# A nanobody against a CENP-V/GFA domain protein

An arginine on a target loop lay at the heart of this site, surrounded by nanobody side chains and backbone. Nearby were the target's N-terminal tail and a patch of strands rich in leucine. The target was a CENP-V/GFA domain-containing protein from Devosiaceae, possibly a single domain of it.

Target sequence: MPTLSLDETANCACGAVSLRIEGPVLSMLVCSCLDCRKATGTGHSAVILMSTDAVEISGDVKGHTRKAASGSEITRNFCPECGTPLFARTARAPLLALIPAGLFDNPDWFAPRQAIFSRTHLQWDTLNEALPQYDTYRDTGGF

Starting nanobody: QVQLVESGGGLVQPGRSLRLSCAASGYNIELYDVAWYRQAPGKQRELVASIIILVGPNYADSVKGRFTISRDNGKNTVYLQMNSLKPEDTAVYYCNVGYNDYWGQGTQVTVSS

The predicted pose of the binder on its target:
């Protein structure tokens, strides 16, 4: 295969929700925008993008929808029992799911090509120096 | 079964142009991030240009304004238009679609007087 394809299962912290991904990874991103910092409680998000068809959920999730800086609605889904973030959906790309790489026990396959929103990157948030840093795409606020 | 084939390299004088192609077979490149990398002798492979889903095209500072990445989904092909070539652009150029550990032979670009 000329691209990475995963068959991985992750659980939320309490075990009530299970997420399985099976299929090709379409994109990998690290984003330091303010929305991503608030959504993660740290300096950046680290997500893979996959087709929604590649994602199976077992258990109950709760979603929270807000308008991203791009102007599009984003829904972040999490375990209602323990709060673990599981995946997000954006109206900009309704067929895609955004899945935190850190949700998986051994995400050694996570190898993003770049970090975006570098102008909002926090000085204490050390990123891999080999990771190319790019200014924000002018009209996007992340996802 | 599924393959990426780079082509379009060559020996050119400084200031000239080349267009690299990366033809994919066995899958649809429209769905994936696409990128061009290059590697000069004795140096690490570096990202030159990419088209990232939801973000769009991005370029290394050393090639901004001179190189343009594009794709033709009908031909399932990724391109790198390289204008105003300099000796420091001399390298083997590789394309990558999605994320994988395989690097093909690439296509050699040599910029020399």
């Amino acid at each position: 295969m000329p691209t990475l394809s995963l068959d991985e299962t992750a659980n939320c912290a309490c075990g009530a929700v299970s997420l399985r991904i099976e299929g090709p990874v379409l994109s990998m991103l690290v984003c330091s925008c303010l929305d991503c910092r608030k959504a993660t409680g740290t300096g950046h998000s680290a997500v893979i993008l996959m087709s929604t068809d590649a994602v199976e959920i077992s258990g109950d999730v709760k979603g929270h929808t807000r308008k991203a800086a791009s102007g599009s609605e984003i829904t972040r889904n999490f375990c209602p029992e323990c709060g673990t973030p599981l995946f997000a959906r954006t109206a900009r790309a309704p067929l895609l799911a955004l899945i935190p790489a850190g949700l998986f026990d051994n995400p050694d396959w996570f190898a993003p090509r770049q970090a975006i929103f570098s102008r909002t990157h926090l000085q204490w948030d050390t990123l891999n120096e080999a990771l190319p840093q790019y200014d924000t795409y002018r009209d996007t606020g992340g996802f | 079964q599924v393959q990426l084939v780079e082509s379009g390299g060559g020996l050119v004088q400084p200031g000239r142009s080349l267009r690299l192609s990366c033809a994919a077979s066995g899958y649809n490149i429209e769905l994936y991030d696409v990128a061009w990398y290059r590697q000069a002798p004795g140096k690490q492979r570096e990202l030159v240009a990419s088209i990232i889903i939801l973000v769009g095209p991005n370029y290394a500072d050393s090639v901004k304004g001179r190189f343009t990445i594009s794709r033709d989904n009908g031909k399932n092909t990724v391109y790198l238009q390289m204008n105003s070539l300099k000796p420091e652009d001399t390298a083997v150029y590789y394309c990558n679609v999605g994320y994988n550990d395989y690097w093909g032979q690439g296509t050699q670009v040599t910029v020399s007087s």

All structures and binding effects here were computed, and none was measured. Numbering runs sequentially along each chain and follows no antibody scheme. Every swap was made in the nanobody, and each trial was compared with the parent sequence, the best design up to that point.

## The strand patch and its neighbouring loop

Trial 1. When Ile53→Val was introduced, what we saw was steady predicted binding. In CDR2, the isoleucine had rested against target Leu26, Ser27 and Leu49. Valine, one carbon shorter, kept the latter two, which suggested that reaching Leu26 mattered little. The parent sequence stayed.

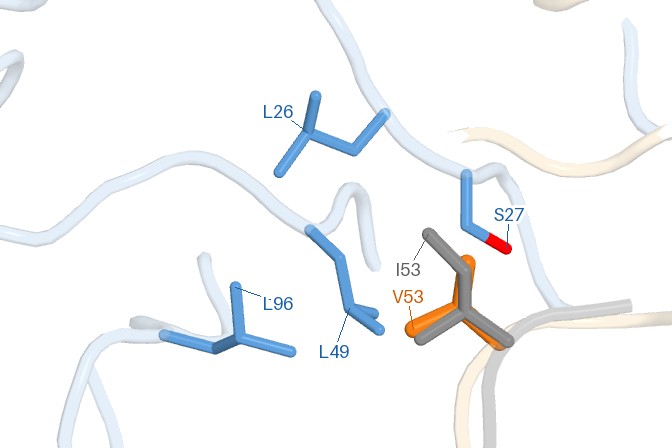
Ile53→Val beside target Leu26, Ser27 and Leu49, with the old side chain gray, the new one orange and target residues blue. Only one of the repeated predictions is pictured each time, with dashes for its possible hydrogen bonds; the text follows the consensus of the predictions, so the two can differ.

Trial 2. With Tyr99→Gln, the binder was predicted to hold the target less avidly. This CDR3 tyrosine had lain against target Ser27, Met28 and Arg113, hydrogen bonding to the Met28 backbone and, through its own backbone, to Thr3 and Leu4. Glutamine bonded to Ser27, Met28 and Arg113 but lost the packing and the links to the tail. Binder Tyr37 and Asn96 also lost their bonds to Arg113. Polar contacts apparently could not replace the ring, and the swap was dropped.

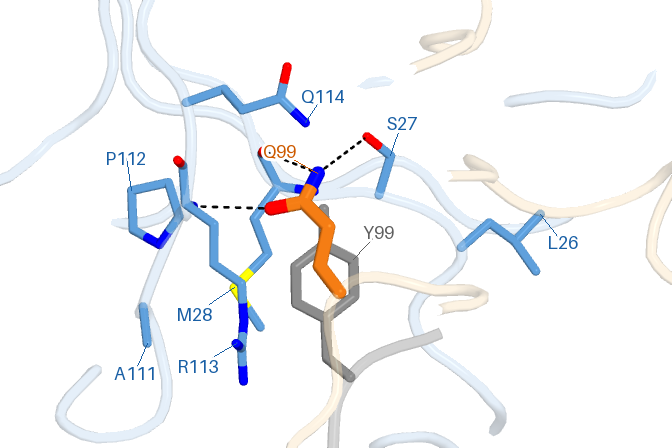
Tyr99→Gln with target Ser27, Met28 and Arg113.

## Hydrophobic and polar contacts across the CDRs

Trial 3. In this binder, Leu31→Lys, Ile53→Phe and Val55→Tyr together sharply reduced predicted binding. Leu31 in CDR1 had only grazed target Leu26, while Ile53 met the strand patch and Val55 in CDR2 touched target Leu29 and Ile116. Two aromatic rings may have overfilled spaces suited to smaller side chains, but no reliable complex emerged to show this. All three were discarded.

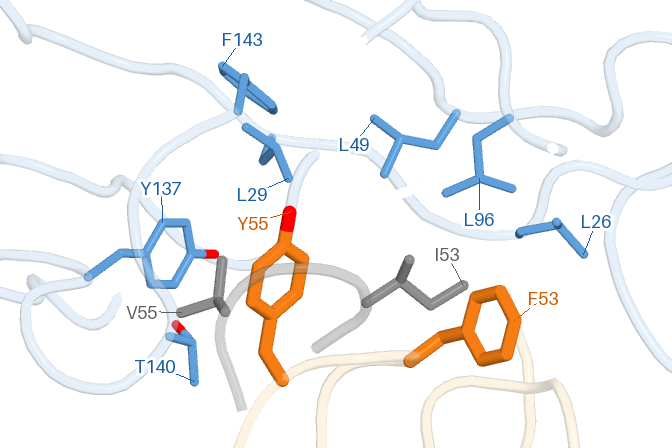
Val55→Tyr and Ile53→Phe among target Leu26, Leu29 and Leu49.

Trial 4. Introducing Tyr27→Ile, Ala35→Pro and Leu54→Arg gave much looser predicted binding. Tyr27 in CDR1 had covered target Pro2, Ala35 had touched target Arg113, and Leu54 in CDR2 had nestled against target Leu49 and Phe143. Proline can distort a strand, and arginine would bring charge to a greasy patch beside target Arg92. Without a dependable pose the cause stayed open, and none was kept.

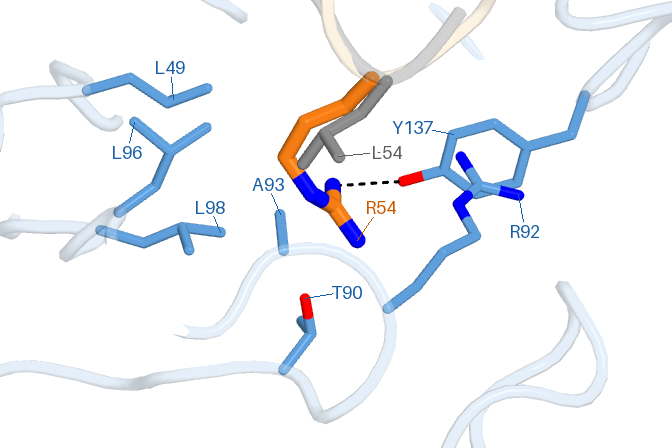
Leu54→Arg near target Leu49, Thr90, Arg92 and Leu96.

Trial 5. With Asp33→His and Val55→Ala, the binder was expected to bind far less avidly. Asp33 in CDR1 had paired its backbone with target Leu26 and hydrogen bonded to Ser27. A bulkier histidine might have disturbed that fit, while alanine offered target Leu29 and Ile116 less surface. The variant could not be placed with confidence, and the parent sequence stood.

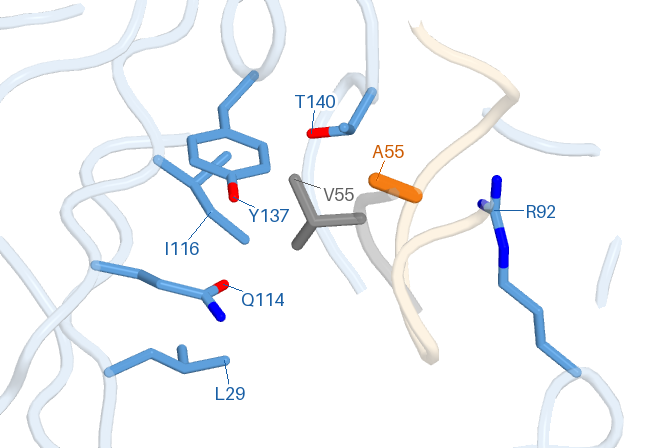
Val55→Ala near target Leu29 and Ile116.

Trial 6. The combination of Val55→Arg, Asn96→Ile and Tyr99→Asn cut predicted binding steeply. It put a charge at a hydrophobic contact, removed the CDR3 amide that bonded to target Arg113, and took away the tyrosine ring. No trustworthy pose remained to apportion the damage, and the set was rejected.

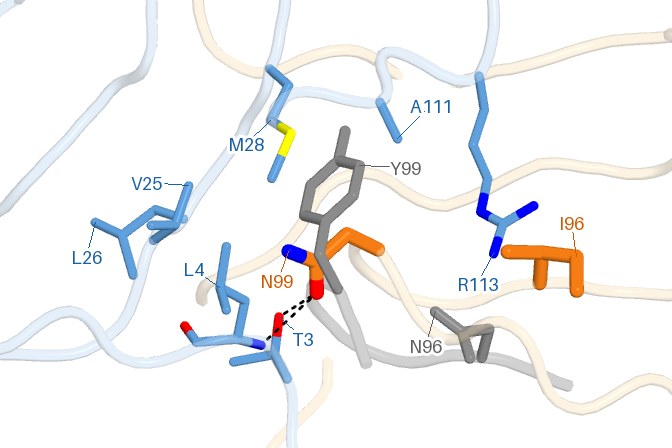
Tyr99→Asn and Asn96→Ile with target Thr3, Leu4, Met28 and Arg113.

## The target's tail and the flanks of the site

Trial 7. When Val34→Met and Asn100→Gly were introduced, predicted binding held about level. Position 34 in CDR1 made no lasting target contact with either side chain. Asn100 in CDR3 had leaned on target Pro2 and Thr3 and bonded to the Pro2 backbone. Glycine kept only a backbone bond to Pro2, and binder Tyr99 lost its backbone links to the tail, while binder Asn58 gained contact with target Gln114. The asparagine seemed dispensable, but the parent sequence was retained.

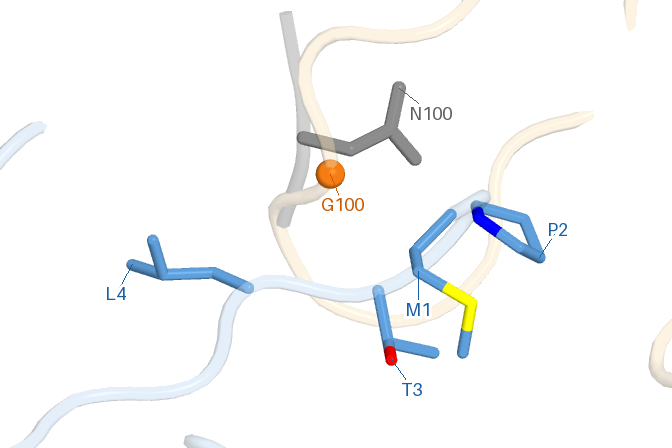
Asn100→Gly beside target Met1, Pro2, Thr3 and Leu4.

Trial 8. With Ile53→Met, Leu54→Glu and Val97→Phe, the binder was predicted to bind much less avidly. Positions 53 and 54 had both contacted target Leu49, whereas Val97 in CDR3 had only brushed target Pro2 and Thr3. Burying a carboxylate against leucine could have been costly, as could the added bulk at 97. The pose was too uncertain to tell, and none was carried forward.

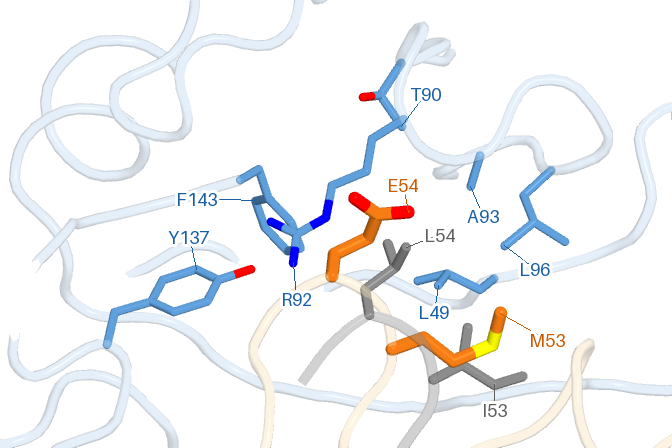
Leu54→Glu and Ile53→Met near target Leu49, Arg92 and Phe143.

Trial 9. In this binder, Leu31→Gly with Asn100→Ser boosted predicted binding. Glycine, like the leucine, scarcely reached target Leu26. Serine stayed against target Pro2 and Thr3 but bonded to the backbone of Met1 instead of Pro2. Binder Leu47 lost contact with target Tyr134, and binder Tyr99 its backbone pairing with target Leu4. The contacts did not readily explain the gain, and neither swap was tested alone. Both entered the parent sequence.

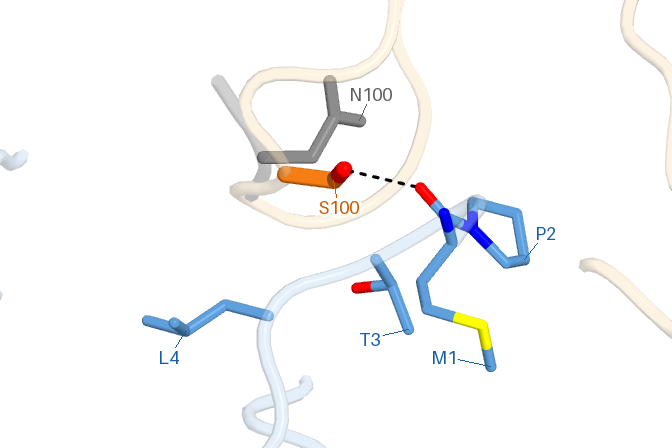
Asn100→Ser beside target Met1, Pro2 and Thr3.

Trial 10. Introducing Ile52→Gln and Gly98→Asp led to far looser predicted binding. Ile52 in CDR2 had contacted target Leu29 and Gln114, and the backbone of Gly98 in CDR3 had bonded to target Arg113. An aspartate near an arginine looks attractive, but it may have lacked room, and glutamine gave up hydrophobic surface. No credible complex was found, and both were dropped.

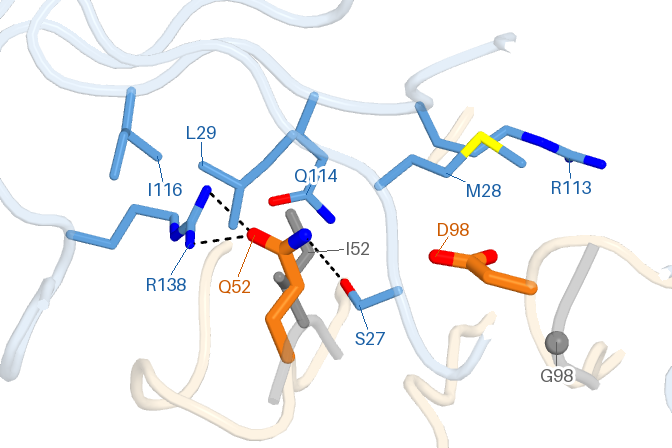
Ile52→Gln and Gly98→Asp with target Leu29, Arg113 and Gln114.

## The C-terminal loops and the aromatic contacts

Trial 11. With Val55→Ile, the binder was expected to bind much as before. Isoleucine preserved the contacts with target Leu29 and Ile116 and exchanged Tyr137 for Gly142. Either branched hydrophobic residue seemed to suit this spot, and the parent sequence kept valine.

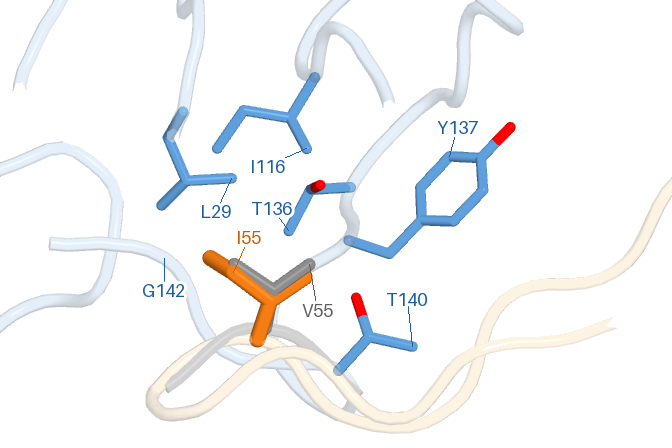
Val55→Ile among target Leu29, Ile116, Tyr137 and Gly142.

Trial 12. Together, Tyr32→Ala and Tyr99→His greatly reduced predicted binding. Tyr32 in CDR1 had spanned target Thr3, Pro24 and Leu26, whereas alanine hardly reached Leu26. Histidine still lay against target Ser27, Met28 and Arg113 and bonded to the Met28 backbone, but it lost the tyrosine's hydrogen bonds to Arg113 and Thr3. Shrinking both aromatic residues probably stripped away too much surface, though their shares were unknown. Neither was kept.

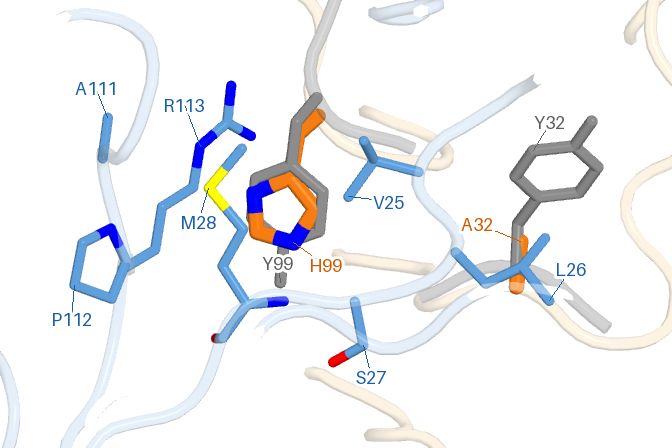
Tyr99→His and Tyr32→Ala with target Leu26, Ser27, Met28 and Arg113.

Trial 13. When Asn58→Val was introduced, what we saw was tighter predicted binding. The CDR2 asparagine had touched target Tyr134 without making a hydrogen bond. Valine contacted both Tyr134 and Gln114, and binder Val55 gained target Thr136. A compact nonpolar group plausibly suited the aromatic surface better than an amide with no partner on the target. Val58 joined the parent sequence.

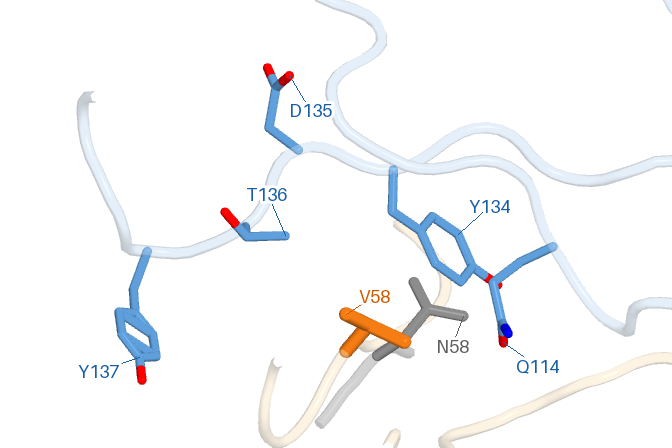
Asn58→Val beside target Gln114, Tyr134 and Thr136.

## Around the target's Arg113 and the adjoining strands

Trial 14. With Ile53→Val, Pro57→Thr and Asn96→Ala, the binder was predicted to bind more avidly. Val53 again gave up target Leu26. Thr57 in CDR2 just grazed target Thr136, where proline had made no steady contact, and Ala96 lost the hydrogen bond to target Arg113. Meanwhile, binder Val97 and Tyr99 gained backbone bonds to target Thr3 and Leu4, respectively, so CDR3 may have settled better against the tail. Val53 alone had been neutral in an earlier background, and no single swap could be credited. All three passed into the parent sequence.

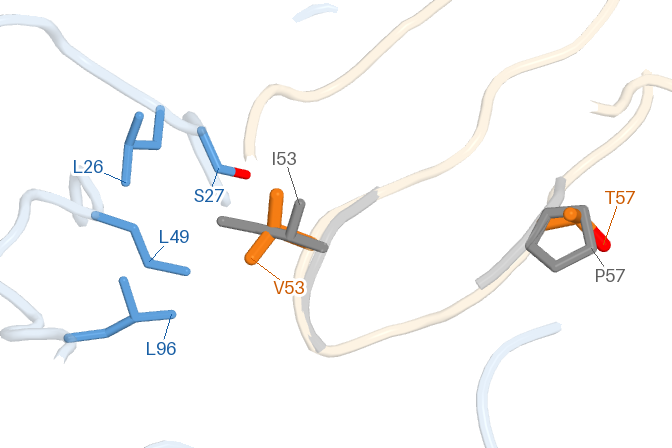
Ile53→Val and Pro57→Thr, with target Leu26, Ser27, Leu49 and Leu96.

Trial 15. In this binder, Tyr99→Asn reduced predicted binding. Asparagine touched target Met28 and bonded to the backbones of Met28 and Ala111, but lost the tyrosine's contacts with Ser27, Arg113 and the tail. Binder Ala35 and Leu47 also slipped off Arg113. As with glutamine, an amide seemed unable to fill the ring's place, and tyrosine stayed.

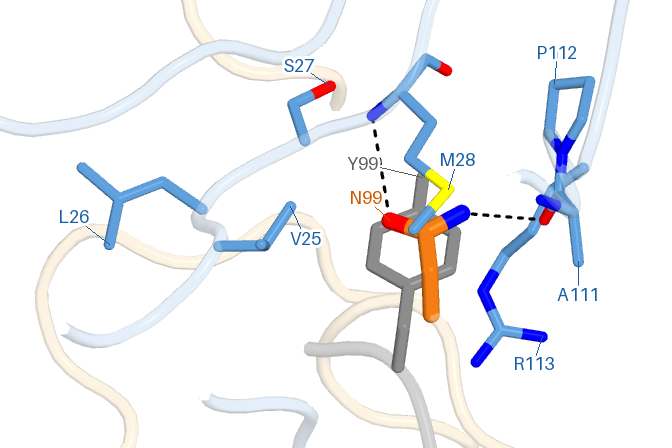
Tyr99→Asn with target Ser27, Met28, Ala111 and Arg113.

Trial 16. Introducing Tyr32→Val and Gly98→Ser loosened predicted binding. Valine held target Leu26 but lost Thr3 and Pro24. Serine kept the backbone bond to target Arg113, touched Thr3 and bonded to the Val25 backbone, while binder Val97 and Tyr99 lost their bonds to Thr3. Either the missing ring or a displaced CDR3 could have been responsible. The parent sequence was unchanged.

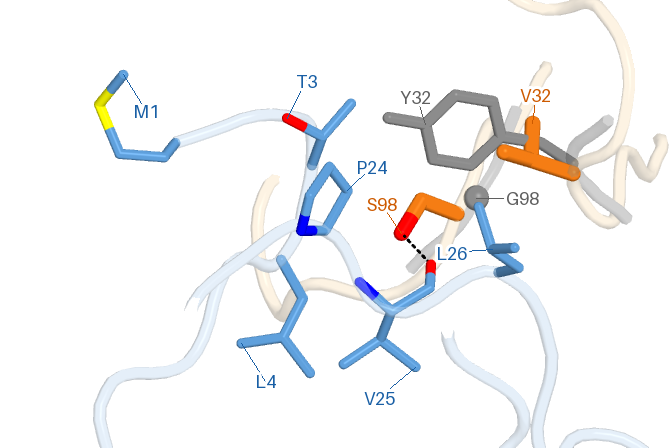
Tyr32→Val and Gly98→Ser near target Thr3, Pro24, Val25 and Leu26.

Trial 17. With Tyr27→Arg, Asp33→Asn and Tyr99→His, the binder was expected to bind far less avidly. The swaps altered the residues facing target Pro2, Ser27 and the Met28–Arg113 surface all at once. No convincing pose resulted, so their effects could not be separated, and all were discarded.

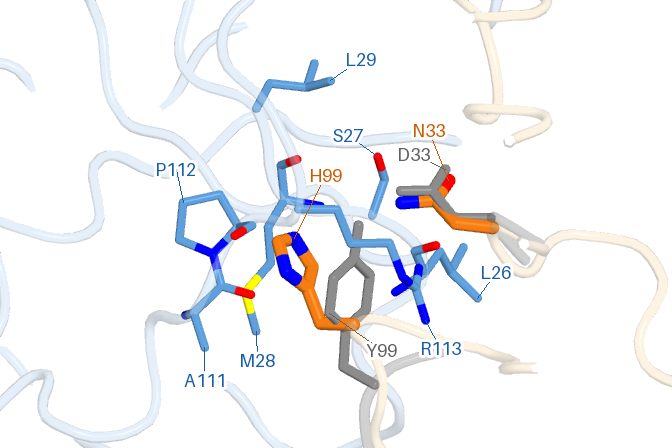
Tyr99→His and Asp33→Asn, laid onto the earlier design's pose, with target Ser27, Met28 and Arg113.

## What this target wanted from a binder

The best design came from trial 14 and carried Leu31→Gly, Ile53→Val, Pro57→Thr, Asn58→Val, Asn96→Ala and Asn100→Ser. It was predicted to bind far better than the start, with a confidently modelled interface.

Final sequence: QVQLVESGGGLVQPGRSLRLSCAASGYNIEGYDVAWYRQAPGKQRELVASIIVLVGTVYADSVKGRFTISRDNGKNTVYLQMNSLKPEDTAVYYCAVGYSDYWGQGTQVTVSS

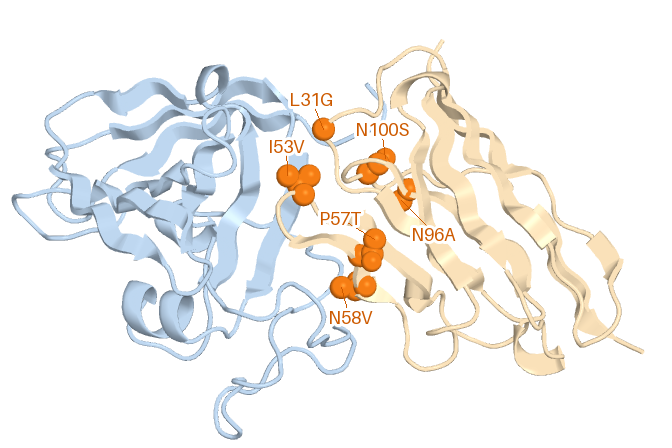
The final complex, with the target pale blue, the binder pale orange and side chains differing from the start shown as orange spheres.

The predictions favored tyrosine at binder position 99, bridging target Ser27, Met28 and Arg113 while its backbone held the tail. Binder Ala35, Tyr37, Leu47 and the Gly98 backbone completed the surroundings of Arg113, and a small alanine served at 96. In CDR1, they favored keeping Tyr32 over target Thr3, Pro24 and Leu26, and Asp33 against Ser27, although neither was changed alone.

In CDR2, the models preferred modest aliphatic side chains: valine or isoleucine at 53 and 55, leucine at 54 against target Leu49, and valine at 58 against target Gln114 and Tyr134. Valine at 58 was the only gain traced to a single swap. Small residues were accommodated at binder positions 31 and 100.

The clearest thing to avoid was an amide in place of Tyr99. Smaller residues at 32, and aromatic or charged residues at 53 to 55, also accompanied weaker predicted binding, though always alongside other swaps.